Fitting an antibody Fv to a Linum S-protein homolog

The site on this S-protein homolog from Linum poses a problem of mixed chemistry. Acidic and basic side chains lie among aromatic rings, beside a glycine-rich loop with accessible backbone. A binder must cover the nonpolar surfaces while compensating the polar groups it takes out of water. Every structure and binding outcome here comes from computation rather than experiment.

Target sequence: MAAVHKNLLPAVVLATALIVMAHPSTQKTIQITNKLSSKILIVHCGCQHVDLGGRTVEIDANYEWSFVPDTFGWSVFRCNLTVEDKRLSLVTFDKAKYHKELNFNYWVVYDDGVYGTDSIGIGERFIGGWK

Starting Fv: VH: EVQLQQSGPELVKPGASVKMSCKASGYTFTLFFMHWVKQKPGQGLEWIGYIRPYSGYTKYNEKFKGKATLTSDKSSSTAYMELSSLTSEDSAVYYCARGTPLYYWGQGTLVTVSA VL: DIVMTQSPATLSVTPGDRVSLSCRASQSISNKLHWYRQKSHESPRLLIKYATTLASGIPSRFSGSGSGSDFTLSINSVEPEDVGVYYCQNQQSTPVTFGSGTKLEIK

Computed backbone of the complex, before any changes:
């Protein structure tokens, strides 16, 4: 399964000649949006099996990737967020928690920190502030 | 269950100020944005701004800067909006809504500015 | 500011009709589009979030489609309780903006 980036610079992770587009109903997409008032956001996401690389996210822009959680052993995605000299490490997907509770698919970065939201009906929820 | 209970209707004179409240229950107040929305009679919805109760940070629609002031009190789980220098254009129903998306709405506070 | 343009302004229908309401954004907003219904003398109620996702407790006759700048709310069989004004809302950027609304009436 390939992780697909849907920013202006999308990337496709090719595992083998067996790389296939995931079935839409089983695919998960994680999105990070920059809603800072004046700063560029740098994100660097990855898991044990793949490094998605560093990305610059402009104000109001989105960065996203897609994967199938139940193949290739995708278990935890972690993102390092950087705004100038401030940093935050964020777990954007955790397979163990995903099957037992609501997960956030949308992460939004504001000047005071990171908020999460999901597709099930809770609004944006504060996750953590800058370090 | 989430509830947003707004203060009662206000009848005020031009030039005055009014401060209305939005009391939240059924969730942790500091974890979510509180938005404010204006609706003039028979008209559509206009976004005023939001407050993030965790930090007190606010964002305003430029049209409402200087008109509206958003505050909150963590200890009472209550958001407030003050409208200043009232004119007849400020006569409307004002909603608080927990966002985003705006999933839970208060019942609205009617403000009537009468000469 | 992102301008949200809704059409038609008023839609008169018979119960059981299939209807579609249009919302256009003045620039791309990805999937950051939400739909609300406001019944007379009530607060708005969220129907569809992120263009296509049905909000909790909303009947399955409602659906949303579109992305980028063109969005549609569909009701596959209108019921009398669906009377009200429907608003789309941009969440891509501030200021948060709403469309002018589509009033749904029963003939």
């Amino acid at each position: 399964m390939a992780a697909v980036h849907k920013n202006l610079l999308p990337a496709v992770v090719l595992a083998t000649a067996l790389i296939v587009m995931a079935h839409p109903s089983t695919q998960k997409t994680i999105q990070i949006t920059n809603k800072l008032s004046s700063k560029i956001l740098i994100v660097h996401c990855g898991c044990q099996h793949v490094d998605l690389g560093g990305r610059t996210v402009e104000i109001d822009a989105n960065y996203e990737w897609s994967f199938v959680p139940d193949t290739f052993g995708w278990s935890v995605f972690r993102c390092n967020l950087t705004v100038e000299d401030k940093r935050l490490s964020l777990v954007t997907f955790d397979k163990a928690k995903y099957h037992k509770e609501l997960n956030f698919n949308y992460w939004v970065v504001y000047d005071d920190g990171v908020y999460g939201t999901d597709s099930i009906g809770i609004g944006e929820r504060f996750i953590g502030g800058w370090k | 269950e989430v509830q947003l209970q707004q203060s009662g209707p206000e009848l005020v004179k031009p030039g005055a100020s009014v401060k209305m409240s939005c009391k939240a229950s059924g969730y942790t107040f500091t974890l979510f944005f509180m938005h404010w929305v204006k609706q003039k009679p028979g008209q559509g919805l206009e976004w005023i701004g939001y407050i993030r109760p965790y930090s007190g940070y606010t964002k305003y629609n430029e049209k409402f800067k200087g008109k509206a002031t958003l505050t909150s009190d963590k200890s009472s789980s209550t958001a407030y909006m003050e409208l200043s220098s009232l004119t007849s254009e400020d006569s409307a129903v004002y909603y608080c809504a927990r966002g985003t998306p705006l999933y839970y709405w208060g019942q609205g506070t009617l403000v009537t500015v009468s000469a | 500011d992102i301008v949200m343009t809704q059409s038609p302004a008023t839609l008169s229908v018979t119960p059981g009709d299939r209807v579609s309401l249009s919302c256009r954004a003045s620039q791309s907003i990805s999937n950051k589009l939400h739909w609300y219904r406001q019944k007379s003398h009530e607060s708005p109620r969220l129907l569809i979030k992120y263009a296509t996702t049905l909000a909790s407790g909303i009947p399955s006759r409602f659906s949303g489609s579109g992305s980028g700048s063109d969005f549609t709310l569909s009701i596959n069989s209108v019921e009398p309780e669906d009377v009200g004004v429907y608003y789309c809302q941009n969440q891509q950027s501030t200021p948060v903006t709403f469309g002018s609304g589509t009033k749904l009436e029963i003939k």

Binder residues are marked heavy or light, and all others belong to the target. Numbering is sequential along each chain and follows no antibody convention. Each mutant is made from, and compared with, the best design so far, called the reference.

1. The first mutant is heavy Phe32Ser + Thr100Asn + Tyr103Ser. In the starting design, heavy Phe32 rests against Gly123, Glu124 and Arg125, heavy Thr100 hydrogen-bonds to Glu124 through backbone and side chain, and heavy Tyr103 covers Gly121. In predicted binding, the advantage goes to the reference. The mutant cannot be placed confidently on the target. Lost aromatic surface is a plausible cause, though the mutations cannot be separated.

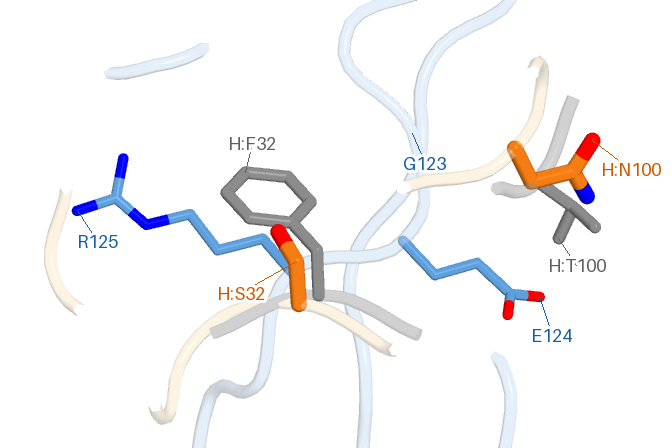
Heavy Thr100Asn and Phe32Ser, with old side chains gray and new ones orange, beside target Gly123, Glu124 and Arg125 in blue. Throughout, dashed lines are the polar contacts of just the one model drawn; the description keeps to bonds found in a majority of the models.

2. Heavy Gly99Leu + heavy Pro101Leu + light Lys32Trp replaces CDR-H3 residues that graze the target around Gly123, and a lysine that hydrogen-bonds to Gln31. Judged against the reference, the mutant's predicted hold is looser. No reliable binding orientation emerges, perhaps because the larger side chains crowd the interface.

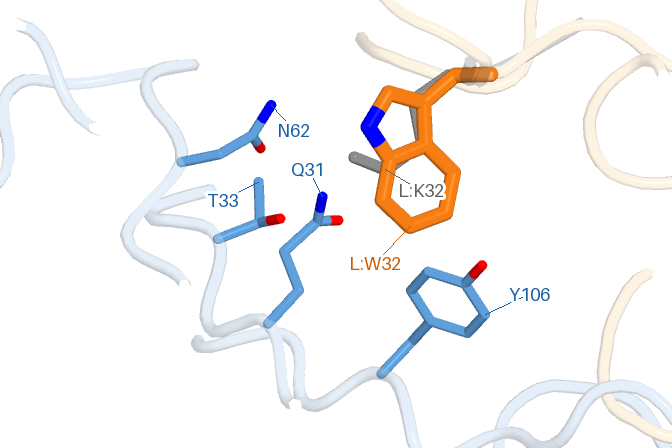
Light Lys32Trp, overlaid on the reference pose, near target Gln31, Thr33, Asn62 and Tyr106.

3. Heavy Arg98Ile alters a residue at the base of CDR-H3 that only brushes Ile122 and Gly123. Compared with the reference, it is predicted to reduce affinity. The mutant's placement is uncertain, and such marginal contacts do not explain the loss. The arginine may help shape its own loop.

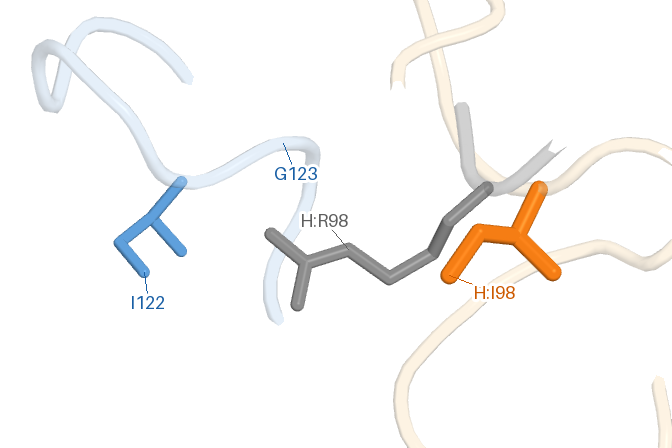
Heavy Arg98Ile beside target Ile122 and Gly123.

4. Next comes heavy Leu31Glu + Phe33His + Thr100Leu. Heavy Leu31 lies against Arg125 and pairs its backbone with that of Phe126, heavy Phe33 meets Tyr110 and Tyr115, and heavy Thr100 bonds to Glu124. In predicted binding, a large advantage goes to the mutant, which becomes the reference. The glutamate keeps the old contacts and adds a salt bridge to Arg125. The histidine retains the ring packing and hydrogen-bonds to Tyr115, while the new leucine keeps only the backbone bond to Glu124. The light chain also gains contacts with Tyr106 and Lys35, though it leaves Ile120. Adding polar partners without sacrificing this packing probably helps, but no single mutation can take the credit.

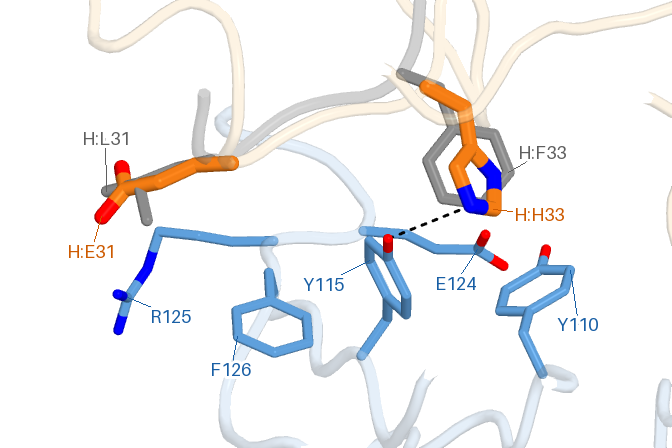
Heavy Leu31Glu and Phe33His with target Tyr110, Tyr115, Glu124, Arg125 and Phe126.

5. Heavy Tyr57Gly removes a CDR-H2 side chain that hydrogen-bonds to Asp111. Judged against the reference, the modelled hold is firmer, and the mutation is carried forward. Glycine makes no lasting contact, but heavy Tyr54 now reaches Asp112, and the backbone of light Thr94 bonds to Asp60. Removing the ring may let the Fv settle more favorably.

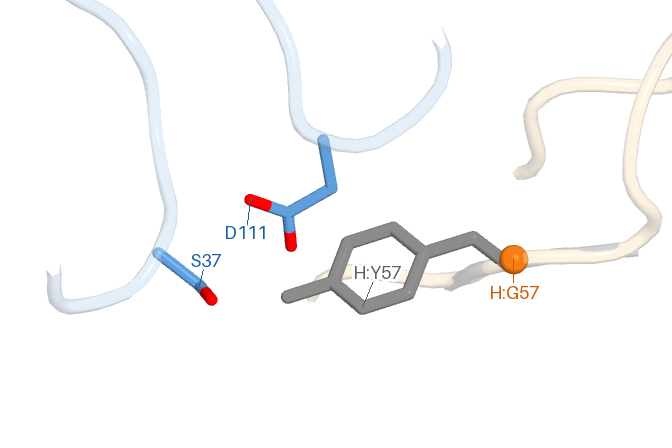
Heavy Tyr57Gly near target Ser37 and Asp111.

6. In heavy Ser55Asp + light Lys32Asn, the outgoing serine touches and hydrogen-bonds to Asp112. The lysine, in the current reference, bonds to Gln31 and Thr33 and leans on Tyr106. The pair is predicted to enhance affinity, and this mutant becomes the reference. Light Asn32 keeps only the Gln31 bond, heavy Asp55 sits against the like-charged Asp112, and heavy Arg52 leaves Tyr110. These contacts do not explain the gain.

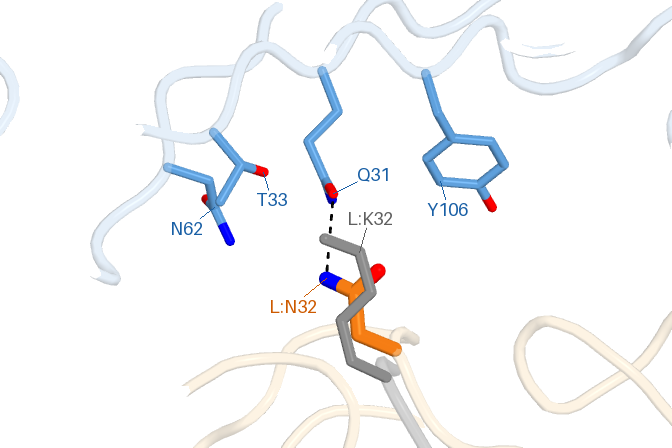
Light Lys32Asn among target Gln31, Thr33, Asn62 and Tyr106.

7. Heavy Phe32Tyr + Asp55Ser adds a hydroxyl to the ring lying on Glu124 and Arg125, and replaces the aspartate beside Asp112. In computed binding, the reference has a large advantage. Yet the tyrosine extends its packing to Gly123, the serine regains its bond to Asp112, and heavy Arg52 returns to Tyr110. The hydroxyl may be costly to bury, or the aspartate may have a value that its contacts conceal.

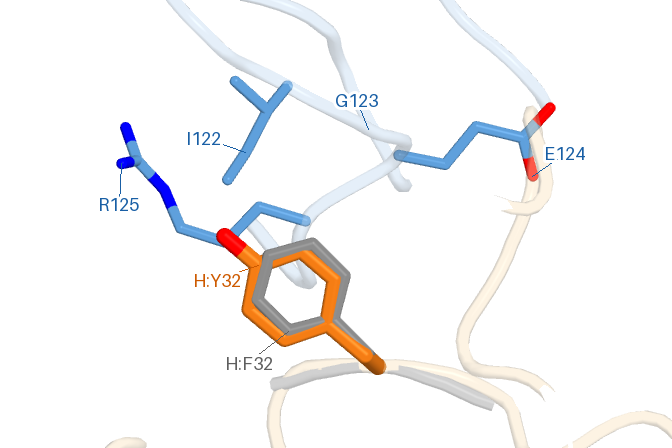
Heavy Phe32Tyr beside target Ile122, Gly123, Glu124 and Arg125.

8. Heavy Asp55Ser + heavy Leu100Asp + light Ser30Gly changes residues that, respectively, touch Asp112, pair with the Glu124 backbone and hydrogen-bond to Gln31. Judged against the reference, the predicted hold is far looser. Heavy Ser55 bonds to Asp112, but light Gly30 loses Gln31, and heavy His33 loses its bond to Tyr115. Heavy Asp100 keeps the backbone pairing while bringing its charge close to Glu124, so repulsion may contribute.

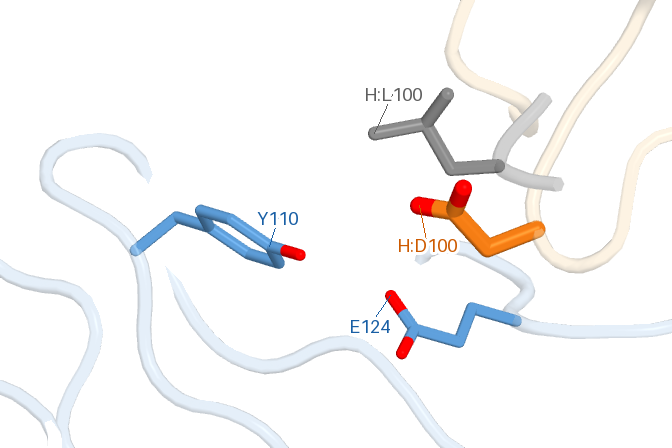
Heavy Leu100Asp with target Tyr110 and Glu124.

9. Heavy Asp55Ser + Arg98Tyr + Tyr103Asp replaces the aspartate next to Asp112, an arginine that skims Ile122 and a tyrosine that now rests on Ile122. The combination is predicted to reduce affinity greatly. The serine again bonds to Asp112, but neither new CDR-H3 residue stays in contact with the target, and heavy Leu100 loses its backbone bond to Glu124. This suggests that the loop has shifted.

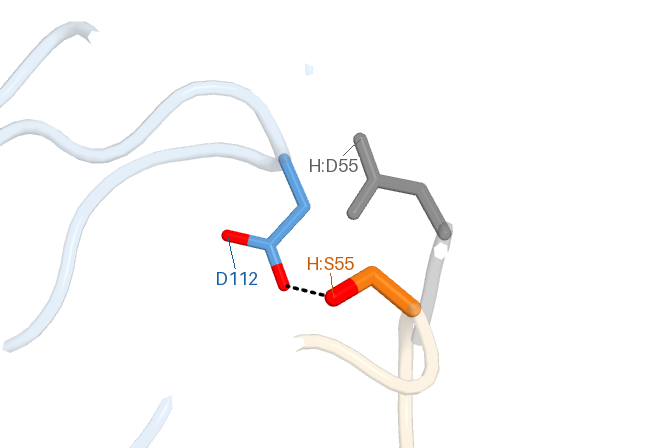
Heavy Asp55Ser beside target Asp112.

10. Heavy Leu100Ile exchanges isomers at the position whose backbone pairs with Glu124. In predicted binding, the advantage lies with the reference. The backbone bond survives, so the contacts offer no explanation. Isoleucine branches nearer the main chain, as the original threonine does, and may fit this loop less comfortably.

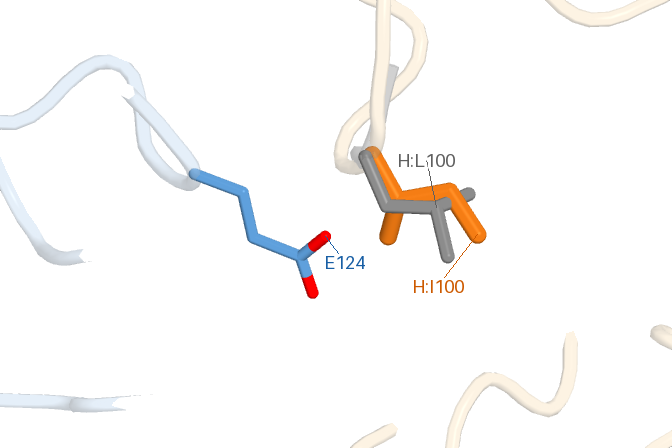
Heavy Leu100Ile beside target Glu124.

11. Heavy Phe32Tyr + Gly56Ser + Leu100Asp alters the ring against Glu124 and Arg125, a glycine with no persistent target contact, and the backbone partner of Glu124. Judged against the reference, the computed hold is far looser. No dependable complex is obtained. An acid near Glu124 is again a suspect, although either accompanying mutation could contribute.

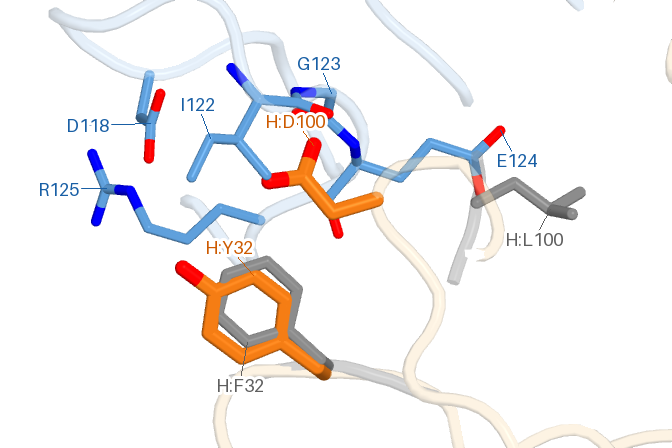
Heavy Leu100Asp and Phe32Tyr, overlaid on the reference pose, with target Asp118 and Ile122 through Arg125.

12. In heavy Tyr54Phe + Asp55Pro + Arg98Phe, the outgoing tyrosine contacts Asp112 and Phe126, the aspartate adjoins Asp112, and the arginine grazes Ile122. The mutations are predicted to reduce affinity greatly. Heavy Phe98 packs against Ile122, but both new CDR-H2 residues disengage, and the backbone bond from heavy Leu100 to Glu124 disappears. That bond is also lost in mutant 9, consistent with heavy Arg98 supporting CDR-H3.

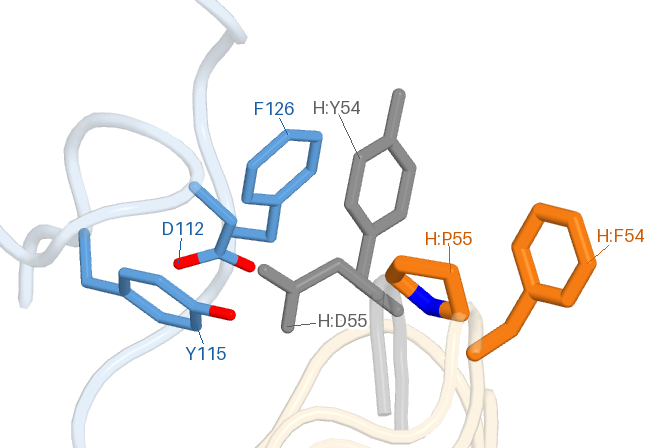
Heavy Tyr54Phe and Asp55Pro near target Asp112, Tyr115 and Phe126.

13. Light Asn32Tyr replaces a small amide that hydrogen-bonds to Gln31. In modelled binding, the reference has the advantage. The tyrosine bonds to Gln31 and Thr33 and lies against Gln31 and Tyr106, so lost contacts are not the cause. Its bulk may carry a cost, which would fit the results with lysine and tryptophan here.

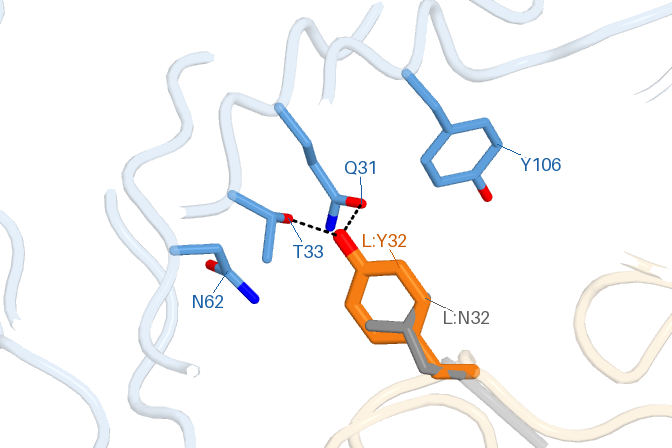
Light Asn32Tyr among target Gln31, Thr33, Asn62 and Tyr106.

14. Heavy Arg52Tyr + light Asn32Leu replaces the salt-bridge partner of Asp112 and a hydrogen-bond partner of Gln31. Judged against the reference, the expected hold is far looser. The mutant finds no well-defined position on the target. Tyrosine cannot supply the charge, nor leucine the side-chain hydrogen bond, and either loss may matter.

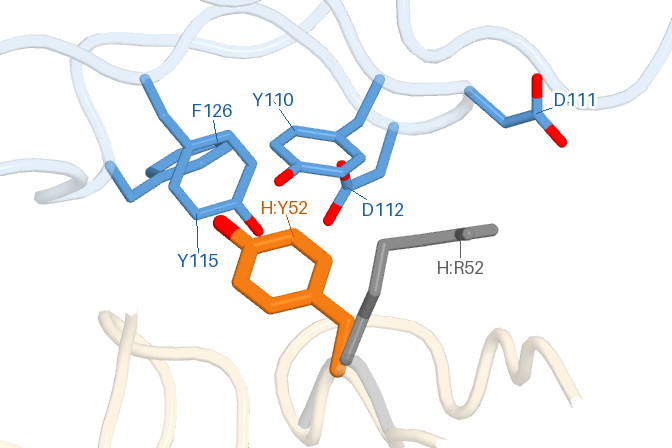
Heavy Arg52Tyr, overlaid on the reference pose, near target Tyr110, Asp111, Asp112, Tyr115 and Phe126.

15. In heavy Arg52Gly + heavy Lys59Gly + light Gln92Ser, the outgoing arginine pairs with Asp112, the lysine has no regular target partner, and the glutamine bonds to Asn62 and the Asp60 backbone. The set is predicted to reduce affinity greatly. Heavy Gly52 and light Ser92 scarcely reach the target, and heavy Tyr54 leaves Asp112, although heavy His33 gains a bond to it. The shorter residues probably cannot span the gap to their former partners.

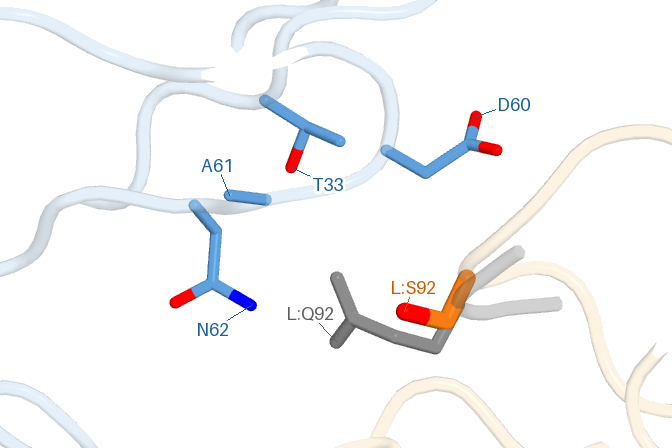
Light Gln92Ser near target Thr33, Asp60, Ala61 and Asn62.

The best design is mutant 6, which carries heavy Leu31Glu + Phe33His + Ser55Asp + Tyr57Gly + Thr100Leu together with light Lys32Asn. Its interface is modelled with confidence, and it is predicted to bind far better than the starting Fv.

Final Fv: VH: EVQLQQSGPELVKPGASVKMSCKASGYTFTEFHMHWVKQKPGQGLEWIGYIRPYDGGTKYNEKFKGKATLTSDKSSSTAYMELSSLTSEDSAVYYCARGLPLYYWGQGTLVTVSA VL: DIVMTQSPATLSVTPGDRVSLSCRASQSISNNLHWYRQKSHESPRLLIKYATTLASGIPSRFSGSGSGSDFTLSINSVEPEDVGVYYCQNQQSTPVTFGSGTKLEIK

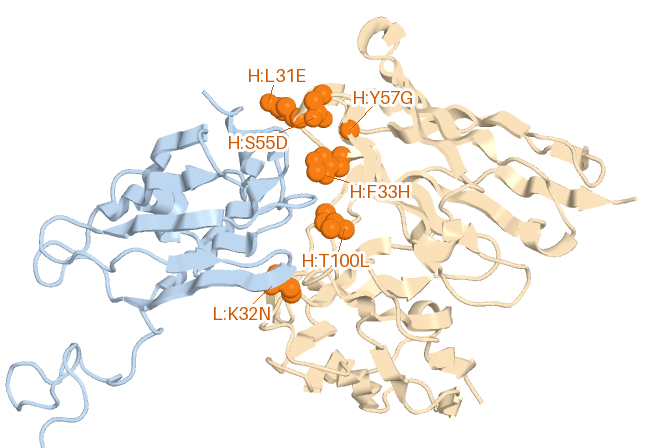
The final complex, with the target pale blue, the binder pale orange and side chains that differ from the start as orange spheres.

The predictions favor a heavy chain that pairs with the target backbone at Glu124 and Phe126 and matches the surrounding side chains. This means an acid at heavy 31 for Arg125, phenylalanine at heavy 32 for packing, and a hydrogen-bonding ring at heavy 33 for Tyr110 and Tyr115. Heavy Arg52 answers the charge of Asp112, while heavy Tyr54 and Tyr103 cover Phe126 and Ile122. The favored light chain is polar, with small residues at light 30 and 32 facing Gln31 and a longer glutamine at light 92 reaching Asp60 and Asn62. Most of these preferences rest on combined mutations, as does the unexplained preference for heavy Asp55.

Single mutations give the clearest guidance, favoring glycine over tyrosine at heavy 57, arginine over isoleucine at heavy 98, leucine over isoleucine at heavy 100 and asparagine over tyrosine at light 32. The predictions also discourage putting an acid at heavy 100, removing the salt bridge to Asp112, or adding bulk simply because it makes more contacts.